# Nanobody substitutions against a Rhodospirillales copper-binding protein

The target is a copper-binding protein from unclassified Rhodospirillales: MAAPSPMSSMGAGHEMRHAGEMQMAHEGHVHAQASGTVNSVDAGAHKVNISHGAIKDLGWPPMTMDFPVAPAVNLKSIKPGSRVNFMLEKGDDGMPVIQSISPTRAGG

The starting nanobody, numbered sequentially along its chain: EVQLVESGGGLVQAGGSLRLSCAASGSISSILMMGWYRQAPGKQRVVVASISYGGVIDYSNSVKGRFTISRDNAKNTVYLQMNSLKPEDTAVYYCWLFSFSSTRYWGQGTQVTVSS

The predicted pose of the binder on its target:
Amino acid sequence: MAAPSPMSSMGAGHEMRHAGEMQMAHEGHVHAQASGTVNSVDAGAHKVNISHGAIKDLGWPPMTMDFPVAPAVNLKSIKPGSRVNFMLEKGDDGMPVIQSISPTRAGG
Amino acid sequence: EVQLVESGGGLVQAGGSLRLSCAASGSISSILMMGWYRQAPGKQRVVVASISYGGVIDYSNSVKGRFTISRDNAKNTVYLQMNSLKPEDTAVYYCWLFSFSSTRYWGQGTQVTVSS
Repeated sequence: MAAPSPMSSMGAGHEMRHAGEMQMAHEGHVHAQASGTVNSVDAGAHKVNISHGAIKDLGWPPMTMDFPVAPAVNLKSIKPGSRVNFMLEKGDDGMPVIQSISPTRAGG
Repeated sequence: EVQLVESGGGLVQAGGSLRLSCAASGSISSILMMGWYRQAPGKQRVVVASISYGGVIDYSNSVKGRFTISRDNAKNTVYLQMNSLKPEDTAVYYCWLFSFSSTRYWGQGTQVTVSS
């Protein structure tokens, strides 16, 4: 049984910010490589805060941002202060999600 | 406290055109992306078009060549020009905004109905 999301639960009338996620069909999309410094990790919410350089493939300037992380990504090796490379993919809702993340100074 | 107000929806014959507008108001110092998604009855919501801070534009394949997104940065307003409309474009169209603080906002939606 497919479990379609209750897309209609949003209804009309949202004039305020909404931080929740909506489920959408995945269609394979734009992805971008990026690098930055991890400021915090919230493994329970599956989110990381990163100060990153410009991401030209998205048209994004250098900034600090919370990124959702795909469920399969293991965050245990990622600590505050880590420099990382990461890959973003826009979902069907247009929101970028980290699909891979790793420290930039592998095994010197 | 960002509010998004859509306008421009309505009933139009196939082959016709509509122009949607979405004005963002409130504390809008940090817009990273704006765009449109749509939801047809019984279907999942899908992104139609988006435009980023740096001007990178994306369209879904179903609307490329027919729809054009544009933005007026001075007014924090995004537009969707919809040409060559088809019955399959019938949906509620929602403006959305993604802020630098990772907060997503969307409007109430505006109905677009394309009759054959």

Every structure and outcome here comes from computed predictions, and none is measured.

## The CDR2 and CDR3 contacts

Would changing the binder's aspartate 58 to isoleucine give a better binder than the start? No, the prediction is a far worse one. Asp58 forms a salt bridge with target Lys90, which isoleucine cannot do, and the mutant has no reliably placed binding mode. The lost charge pairing is a plausible cause. The starting design remains the incumbent, the best so far, on which each mutant is built.

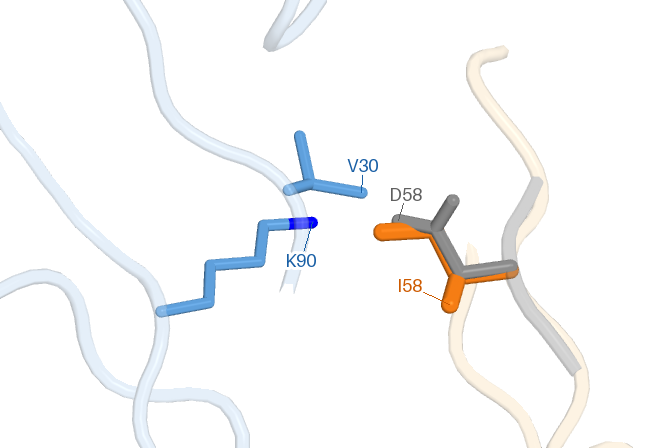
Aspartate 58 to isoleucine, overlaid on the earlier pose, with the old side chain gray, the new one orange, and target Val30 and Lys90 blue. Only one of the repeated predictions is pictured each time, with dashes for its possible hydrogen bonds; the discussion ignores those that don't recur across predictions.

Gain, loss or no change from phenylalanine 100 to proline? A predicted loss. This CDR3 ring rests against target Pro61 and Met63, whereas proline reaches only Met63 and the binder shifts. Proline offers less nonpolar surface and restricts the backbone, and either could contribute.

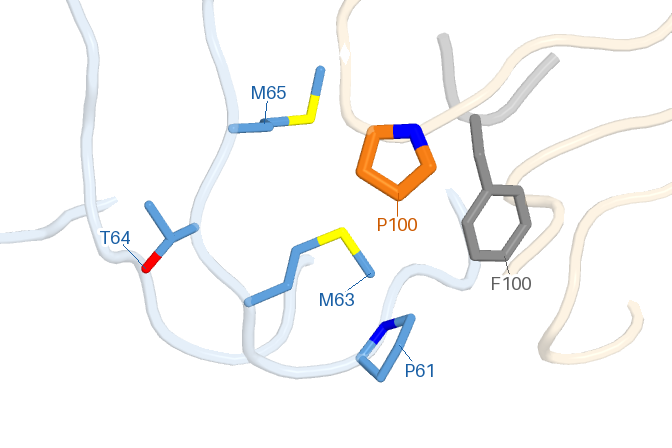
Phenylalanine 100 to proline beside target Pro61, Met63, Thr64 and Met65.

Would the arginine 104 to tyrosine mutant bind more weakly than the incumbent, or more strongly? Much more weakly, by prediction. Binder Arg104 pairs with target Asp93 and lies against target Met95. With tyrosine, no convincing complex emerges, suggesting that a neutral ring cannot replace a flexible, positive side chain beside this acidic loop.

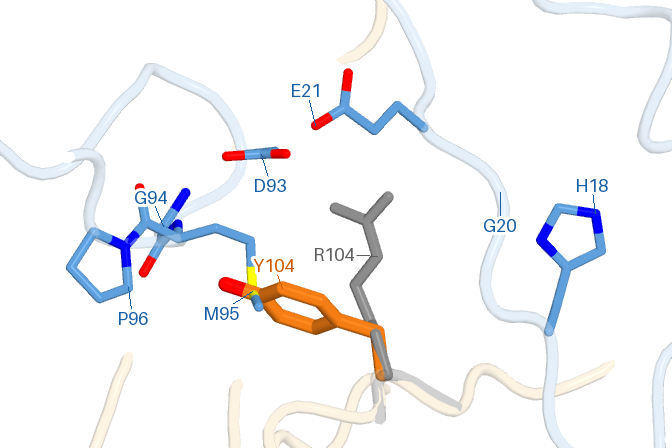
Arginine 104 to tyrosine, overlaid on the earlier pose, near target Asp93, Gly94, Met95 and Pro96.

A colleague thinks that phenylalanine 98 to leucine weakens binding. Is that so? No, binding is predicted to strengthen. Binder Phe98 contacts target Trp60, Met65, Met95 and Pro96, and leucine keeps all but Pro96 in an adjusted pose. A smaller hydrophobic side chain may let CDR3 settle more comfortably on this nonpolar patch. This mutant becomes the incumbent.

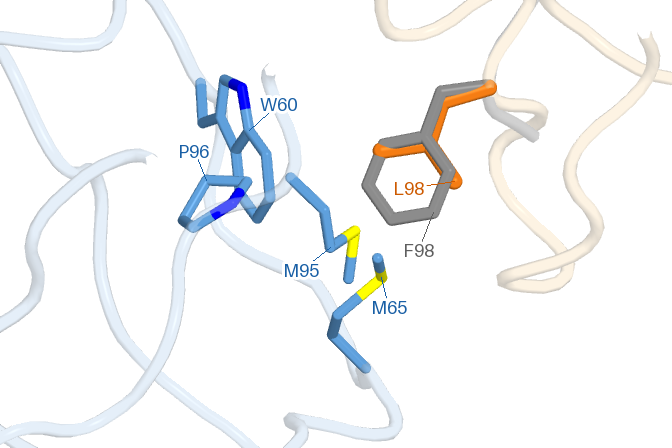
Phenylalanine 98 to leucine against target Trp60, Met65, Met95 and Pro96.

Would ordering arginine 104 to phenylalanine now give a better binder? No, it is modelled as far worse. The salt bridge to target Asp93 and the contact with Met95 disappear, and the binder docks differently, with the ring on target Met63. Both aromatic replacements fare badly, which points to a need for arginine's charge or reach.

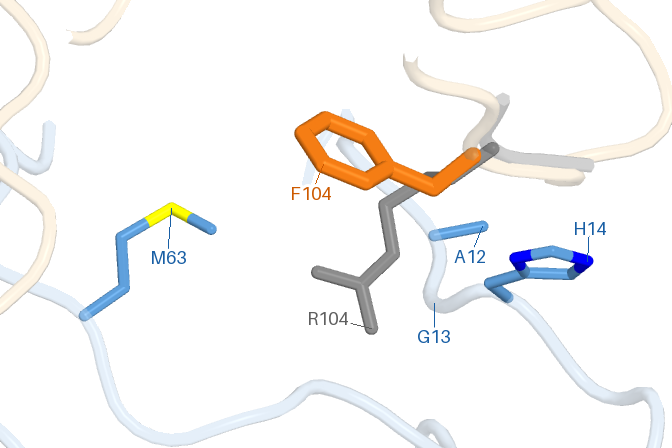
Arginine 104 to phenylalanine, with the old binder on the new pose, near target His14 and Met63.

## Around target Lys90

Is methionine 33 to glutamate a gain, a loss or neither? A computed loss. In CDR1, Met33 leans on target Trp60. Glutamate hydrogen-bonds to that tryptophan and forms a salt bridge with target Lys90, but the pose moves. Binder Ser50 and Asp58 lose their bonds to the same lysine, and binder Trp96 leaves target Gly94. The new carboxylate seems to compete for a partner already in use.

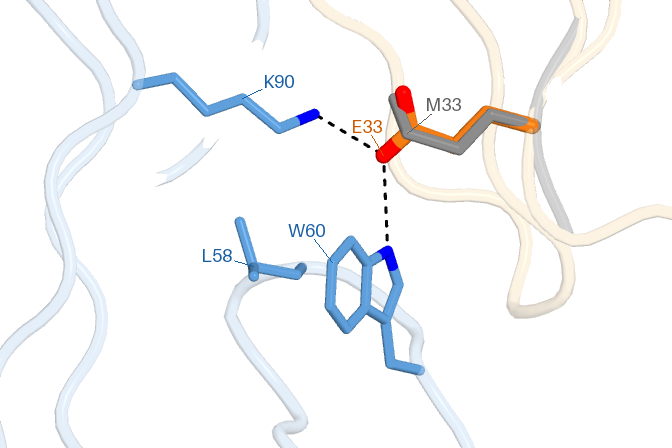
Methionine 33 to glutamate, with the old binder on the new pose, near target Leu58, Trp60 and Lys90.

With Leu98 now in the binder, would aspartate 58 to isoleucine weaken or strengthen binding? It is expected to weaken it greatly. Isoleucine preserves the contact with target Val30 but gives up the Lys90 salt bridge. As the binder shifts, its Val47 leaves target Asp92 and Asp93, and its Leu98 leaves target Met65. Nonpolar contact alone appears insufficient here.

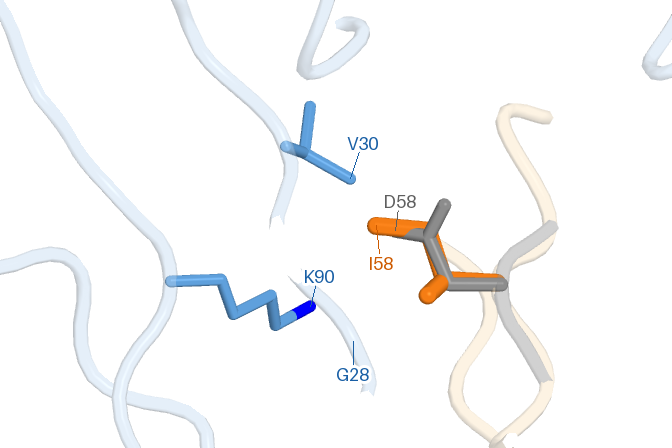
Aspartate 58 to isoleucine, with the old binder on the new pose, near target Gly28, Val30 and Lys90.

## The middle of CDR3

Is a colleague right to suspect that the serine 101 to asparagine mutant binds more poorly? No, it is predicted to bind far more strongly. Neither residue touches the target consistently, but the pose changes. Binder Val47 gains target Gly94, and binder Trp96 hydrogen-bonds to the target's Asp93 backbone. Binder Arg104 reaches target Pro68 while surrendering its Asp93 salt bridge, and binder Leu98 releases target Met95.

The effect may come indirectly through loop shape, though the contacts do not establish this. The new incumbent carries both Leu98 and Asn101.

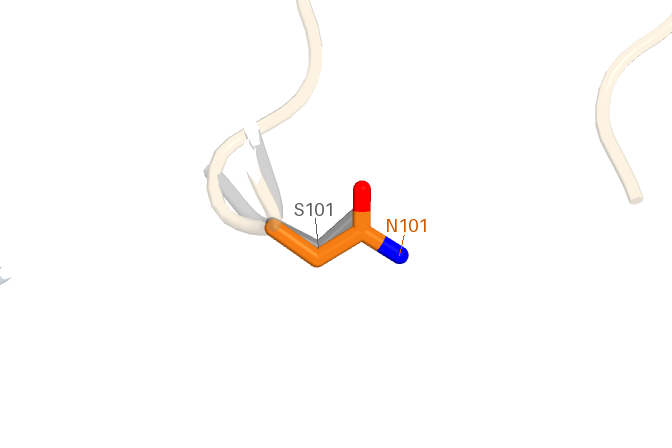
Serine 101 to asparagine, with the old binder on the new pose and no target residue close enough to draw.

## Along CDR2

Would valine 56 to asparagine make a better binder? No, a far worse one is predicted. Valine sits against target Asp57, Leu58 and Gly59. Asparagine drops Asp57 and adds a hydrogen bond to the target's Lys56 backbone. Elsewhere, binder Leu32 and Ser102 gain target Met65, while binder Asn61 loses target Glu27. The new bond may not repay the cost of taking an amide out of water.

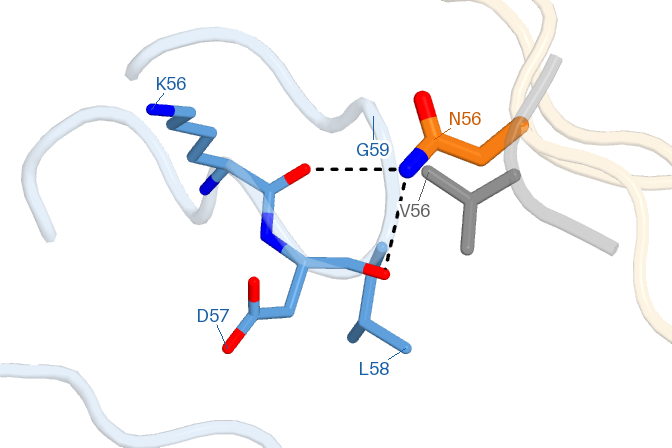
Valine 56 to asparagine alongside target Lys56, Asp57, Leu58 and Gly59.

Gain, loss or no change from serine 50 to tyrosine? A large predicted loss. Serine only grazes target Lys90, and tyrosine makes fuller contact. However, binder Met33 loses target Pro96, and framework Arg45 and Val47 lose target Asp92. The bulky ring probably pushes the binder out of position.

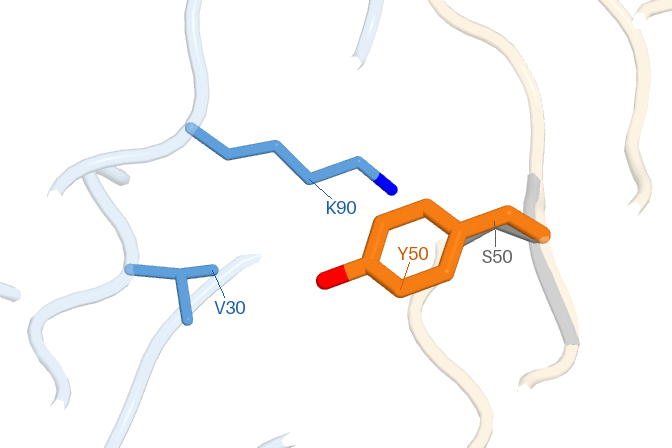
Serine 50 to tyrosine, with the old binder on the new pose, near target Val30 and Lys90.

Would binding be weaker or stronger with glycine 54 to phenylalanine? Weaker, as modelled. The backbone hydrogen bond to target Gly59 survives, and the ring adds packing on target Gly59, Trp60 and Pro61. Yet the binder moves, and its Met33, Tyr37 and Arg45 lose their packing on target Pro96, Asp93 and Asp92, respectively. Those losses seem to outweigh the gains.

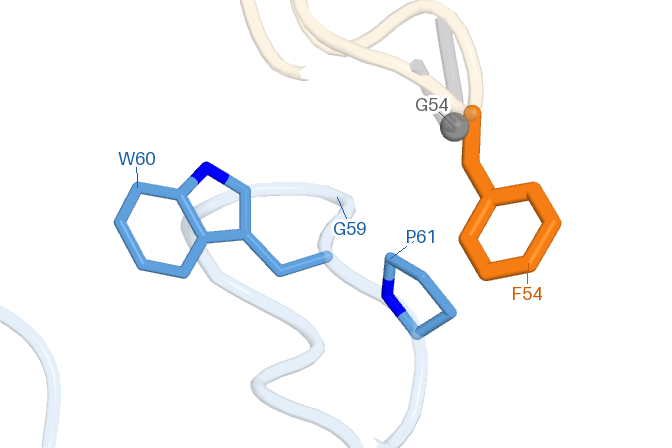
Glycine 54 to phenylalanine, with the old binder on the new pose, near target Gly59, Trp60 and Pro61.

## The hydrophobic patch and its surroundings

Does leucine 98 to valine impair binding, as a colleague believes? Yes, severely, according to the prediction. Valine loses target Trp60 and Met65 and touches Met95 instead. Binder Arg104 recovers its salt bridge with target Asp93, but binder Trp96 loses its hydrogen bond to that residue's backbone. Valine is shorter and branches nearer the main chain, so it probably cannot reach as leucine does.

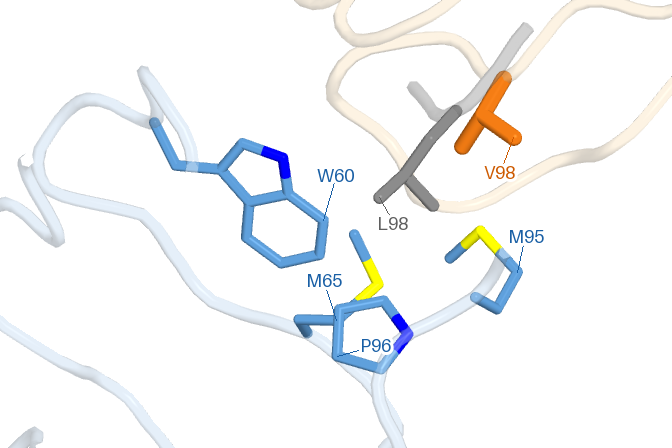
Leucine 98 to valine beside target Trp60, Met65, Met95 and Pro96.

Would ordering tyrosine 105 to arginine improve on the incumbent? No, the computed result is a much poorer binder. This CDR3 tyrosine just brushes target Met95, and arginine finds no lasting partner in the shifted pose. The contacts do not explain so large an effect, although the ring might support the loop itself.

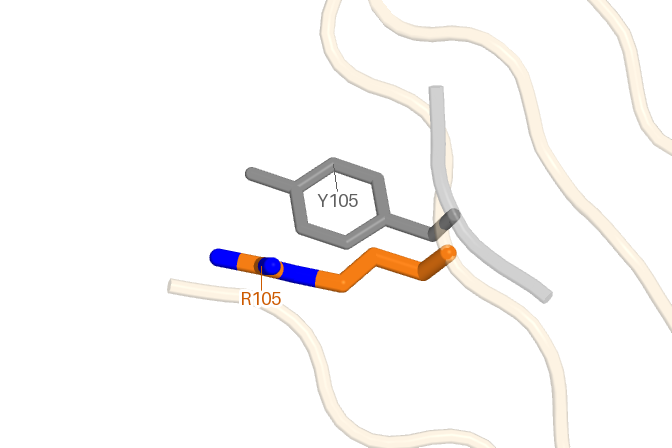
Tyrosine 105 to arginine, with no target residue close enough to draw.

Does aspartate 58 to phenylalanine bring a gain, a loss or no change? A heavy predicted loss. In this incumbent, Asp58 lies against target Val30 and Lys90 without a salt bridge, yet the mutant cannot be placed with confidence. Together with the isoleucine results, this suggests that a small acidic residue suits the site better than a hydrophobic one.

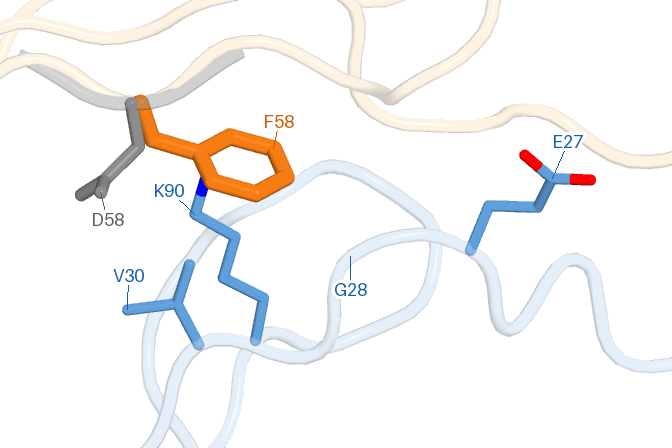
Aspartate 58 to phenylalanine, overlaid on the earlier pose, near target Glu27, Gly28, Val30 and Lys90.

Would the serine 99 to threonine mutant hold the target more weakly or more strongly? More weakly, by prediction. Both side chains only skim target Met65, but framework Trp106 loses its hydrogen bond to target Asp93 and its contact with Met95. The extra methyl group may subtly disturb the base of CDR3.

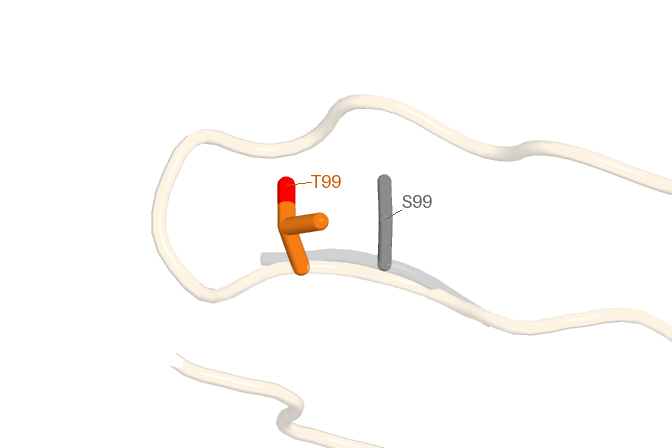
Serine 99 to threonine, with no target residue near enough to show.

A colleague expects poorer binding from leucine 98 to tryptophan. Does the prediction agree? Yes, modelled binding is far poorer. Tryptophan keeps target Trp60 and Met65 and adds Met95 and Pro96, much like the original phenylalanine. The binder shifts, however, and its Met33, Arg45 and Val47 lose target Pro96, Asp92 and Gly94, respectively. Leucine apparently fits best, with valine too short and the aromatic rings too bulky.

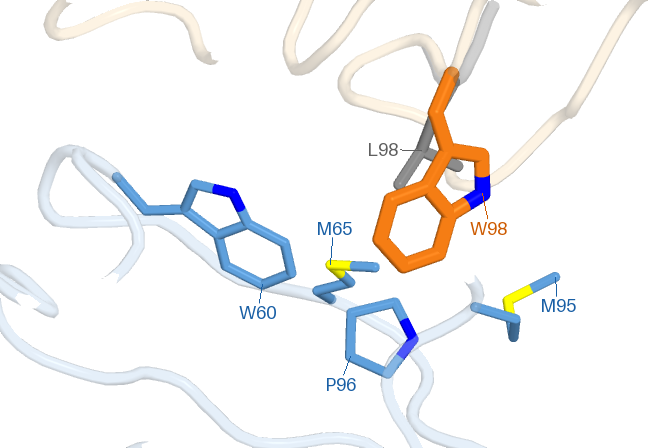
Leucine 98 to tryptophan, with the old binder on the new pose, against target Trp60, Met65, Met95 and Pro96.

Would tyrosine 53 to leucine yield a better binder? No, it is expected to be far worse. This CDR2 ring lies on target Pro61, a commonly favorable pairing of aromatic and proline rings. Leucine loses that contact and hardly reaches target Gly59, while contacts around target Asp93 rearrange. Hydrophobicity alone does not seem to replace the flat ring.

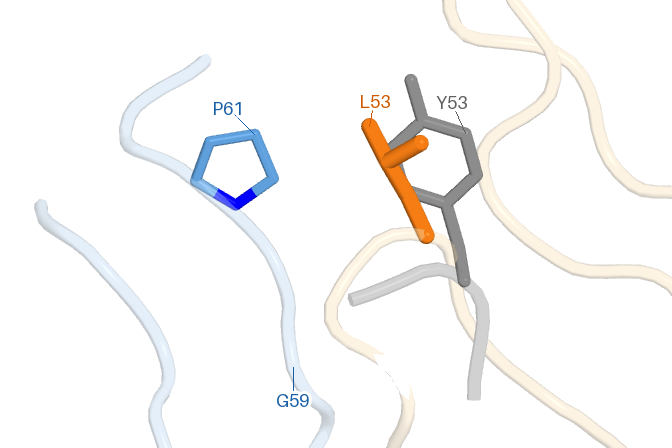
Tyrosine 53 to leucine near target Gly59 and Pro61.

Gain, loss or no change from serine 99 to arginine? A large computed loss. Serine's slight contact with target Met65 goes, and arginine makes no stable one of its own. In the altered pose, binder Arg104 regains its salt bridge with target Asp93, but binder Arg45 and Val47 leave target Asp92. As with threonine, a larger side chain may be hard for the loop to accommodate.

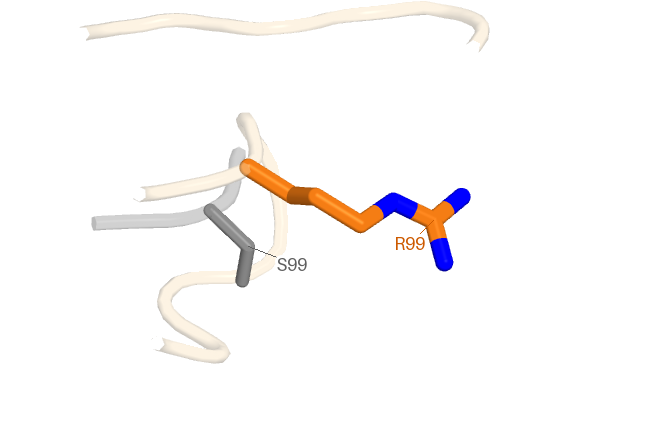
Serine 99 to arginine, with no target residue within drawing distance.

Would leucine 32 to valine make binding weaker or stronger? Much weaker, as predicted. Both versions of this CDR1 residue touch target Trp60 and Met63, but the pose moves. Binder Ser52 gains target Gly59, while binder Arg45 and Val47 lose target Asp92. Perhaps the shorter side chain keeps its partners only by drawing the binder away from others.

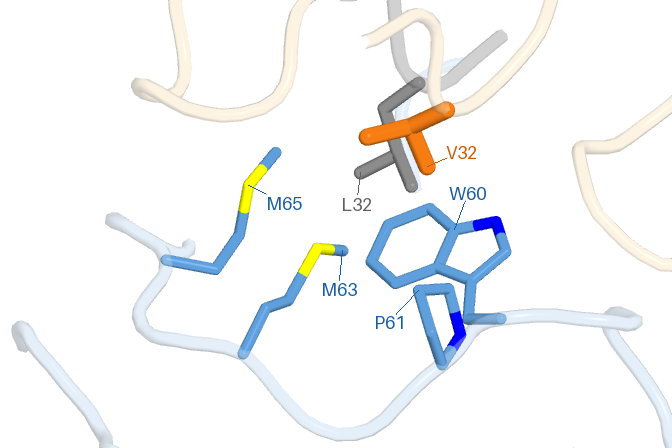
Leucine 32 to valine beside target Trp60, Pro61, Met63 and Met65.

## The whole interface

The best design combines phenylalanine 98 to leucine with serine 101 to asparagine. It is predicted to bind far better than the start, through a confidently modelled interface.

Its sequence: EVQLVESGGGLVQAGGSLRLSCAASGSISSILMMGWYRQAPGKQRVVVASISYGGVIDYSNSVKGRFTISRDNAKNTVYLQMNSLKPEDTAVYYCWLLSFNSTRYWGQGTQVTVSS

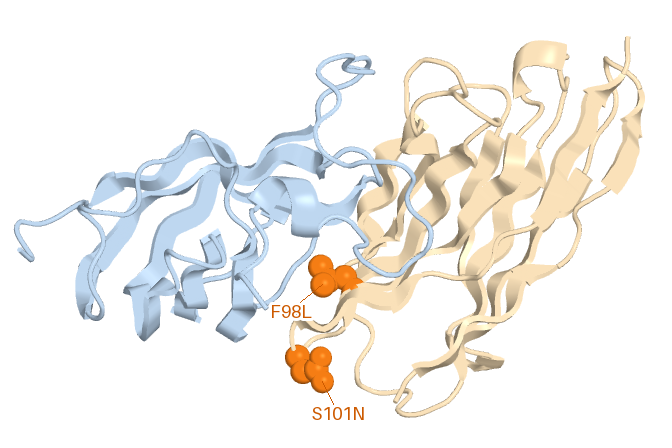
The final complex, with the target pale blue, the binder pale orange, and binder Leu98 and Asn101 as orange spheres.

The predictions favor well-fitted nonpolar cover for target Trp60, Pro61, Met63 and Met65. The binder supplies this with leucines at 32 and 98, methionine at 33, and aromatic rings at 53 and 100. Along target Asp57 to Gly59, they favor valine at binder position 56, with Ser52 and Gly54 hydrogen-bonding to the target backbone. Beside target Lys90, the binder does best with aspartate at 58 and a small serine at 50.

The target stretch from Asp92 to Pro96 is held by binder Tyr37, Arg45, Val47, Trp96, Arg104 and Trp106. Arginine is preferred to an aromatic ring at 104, although its salt bridge appears dispensable. Within CDR3, Ser99, Asn101 and Tyr105 are favored despite little or no direct contact.

The predictions argue against hydrophobic residues at binder position 58, a competing acid at 33, added bulk at 50, 54, 98 or 99, and shortening either leucine to valine. A new local contact seldom appears to help when it costs the framework its hold on the target's acidic loop.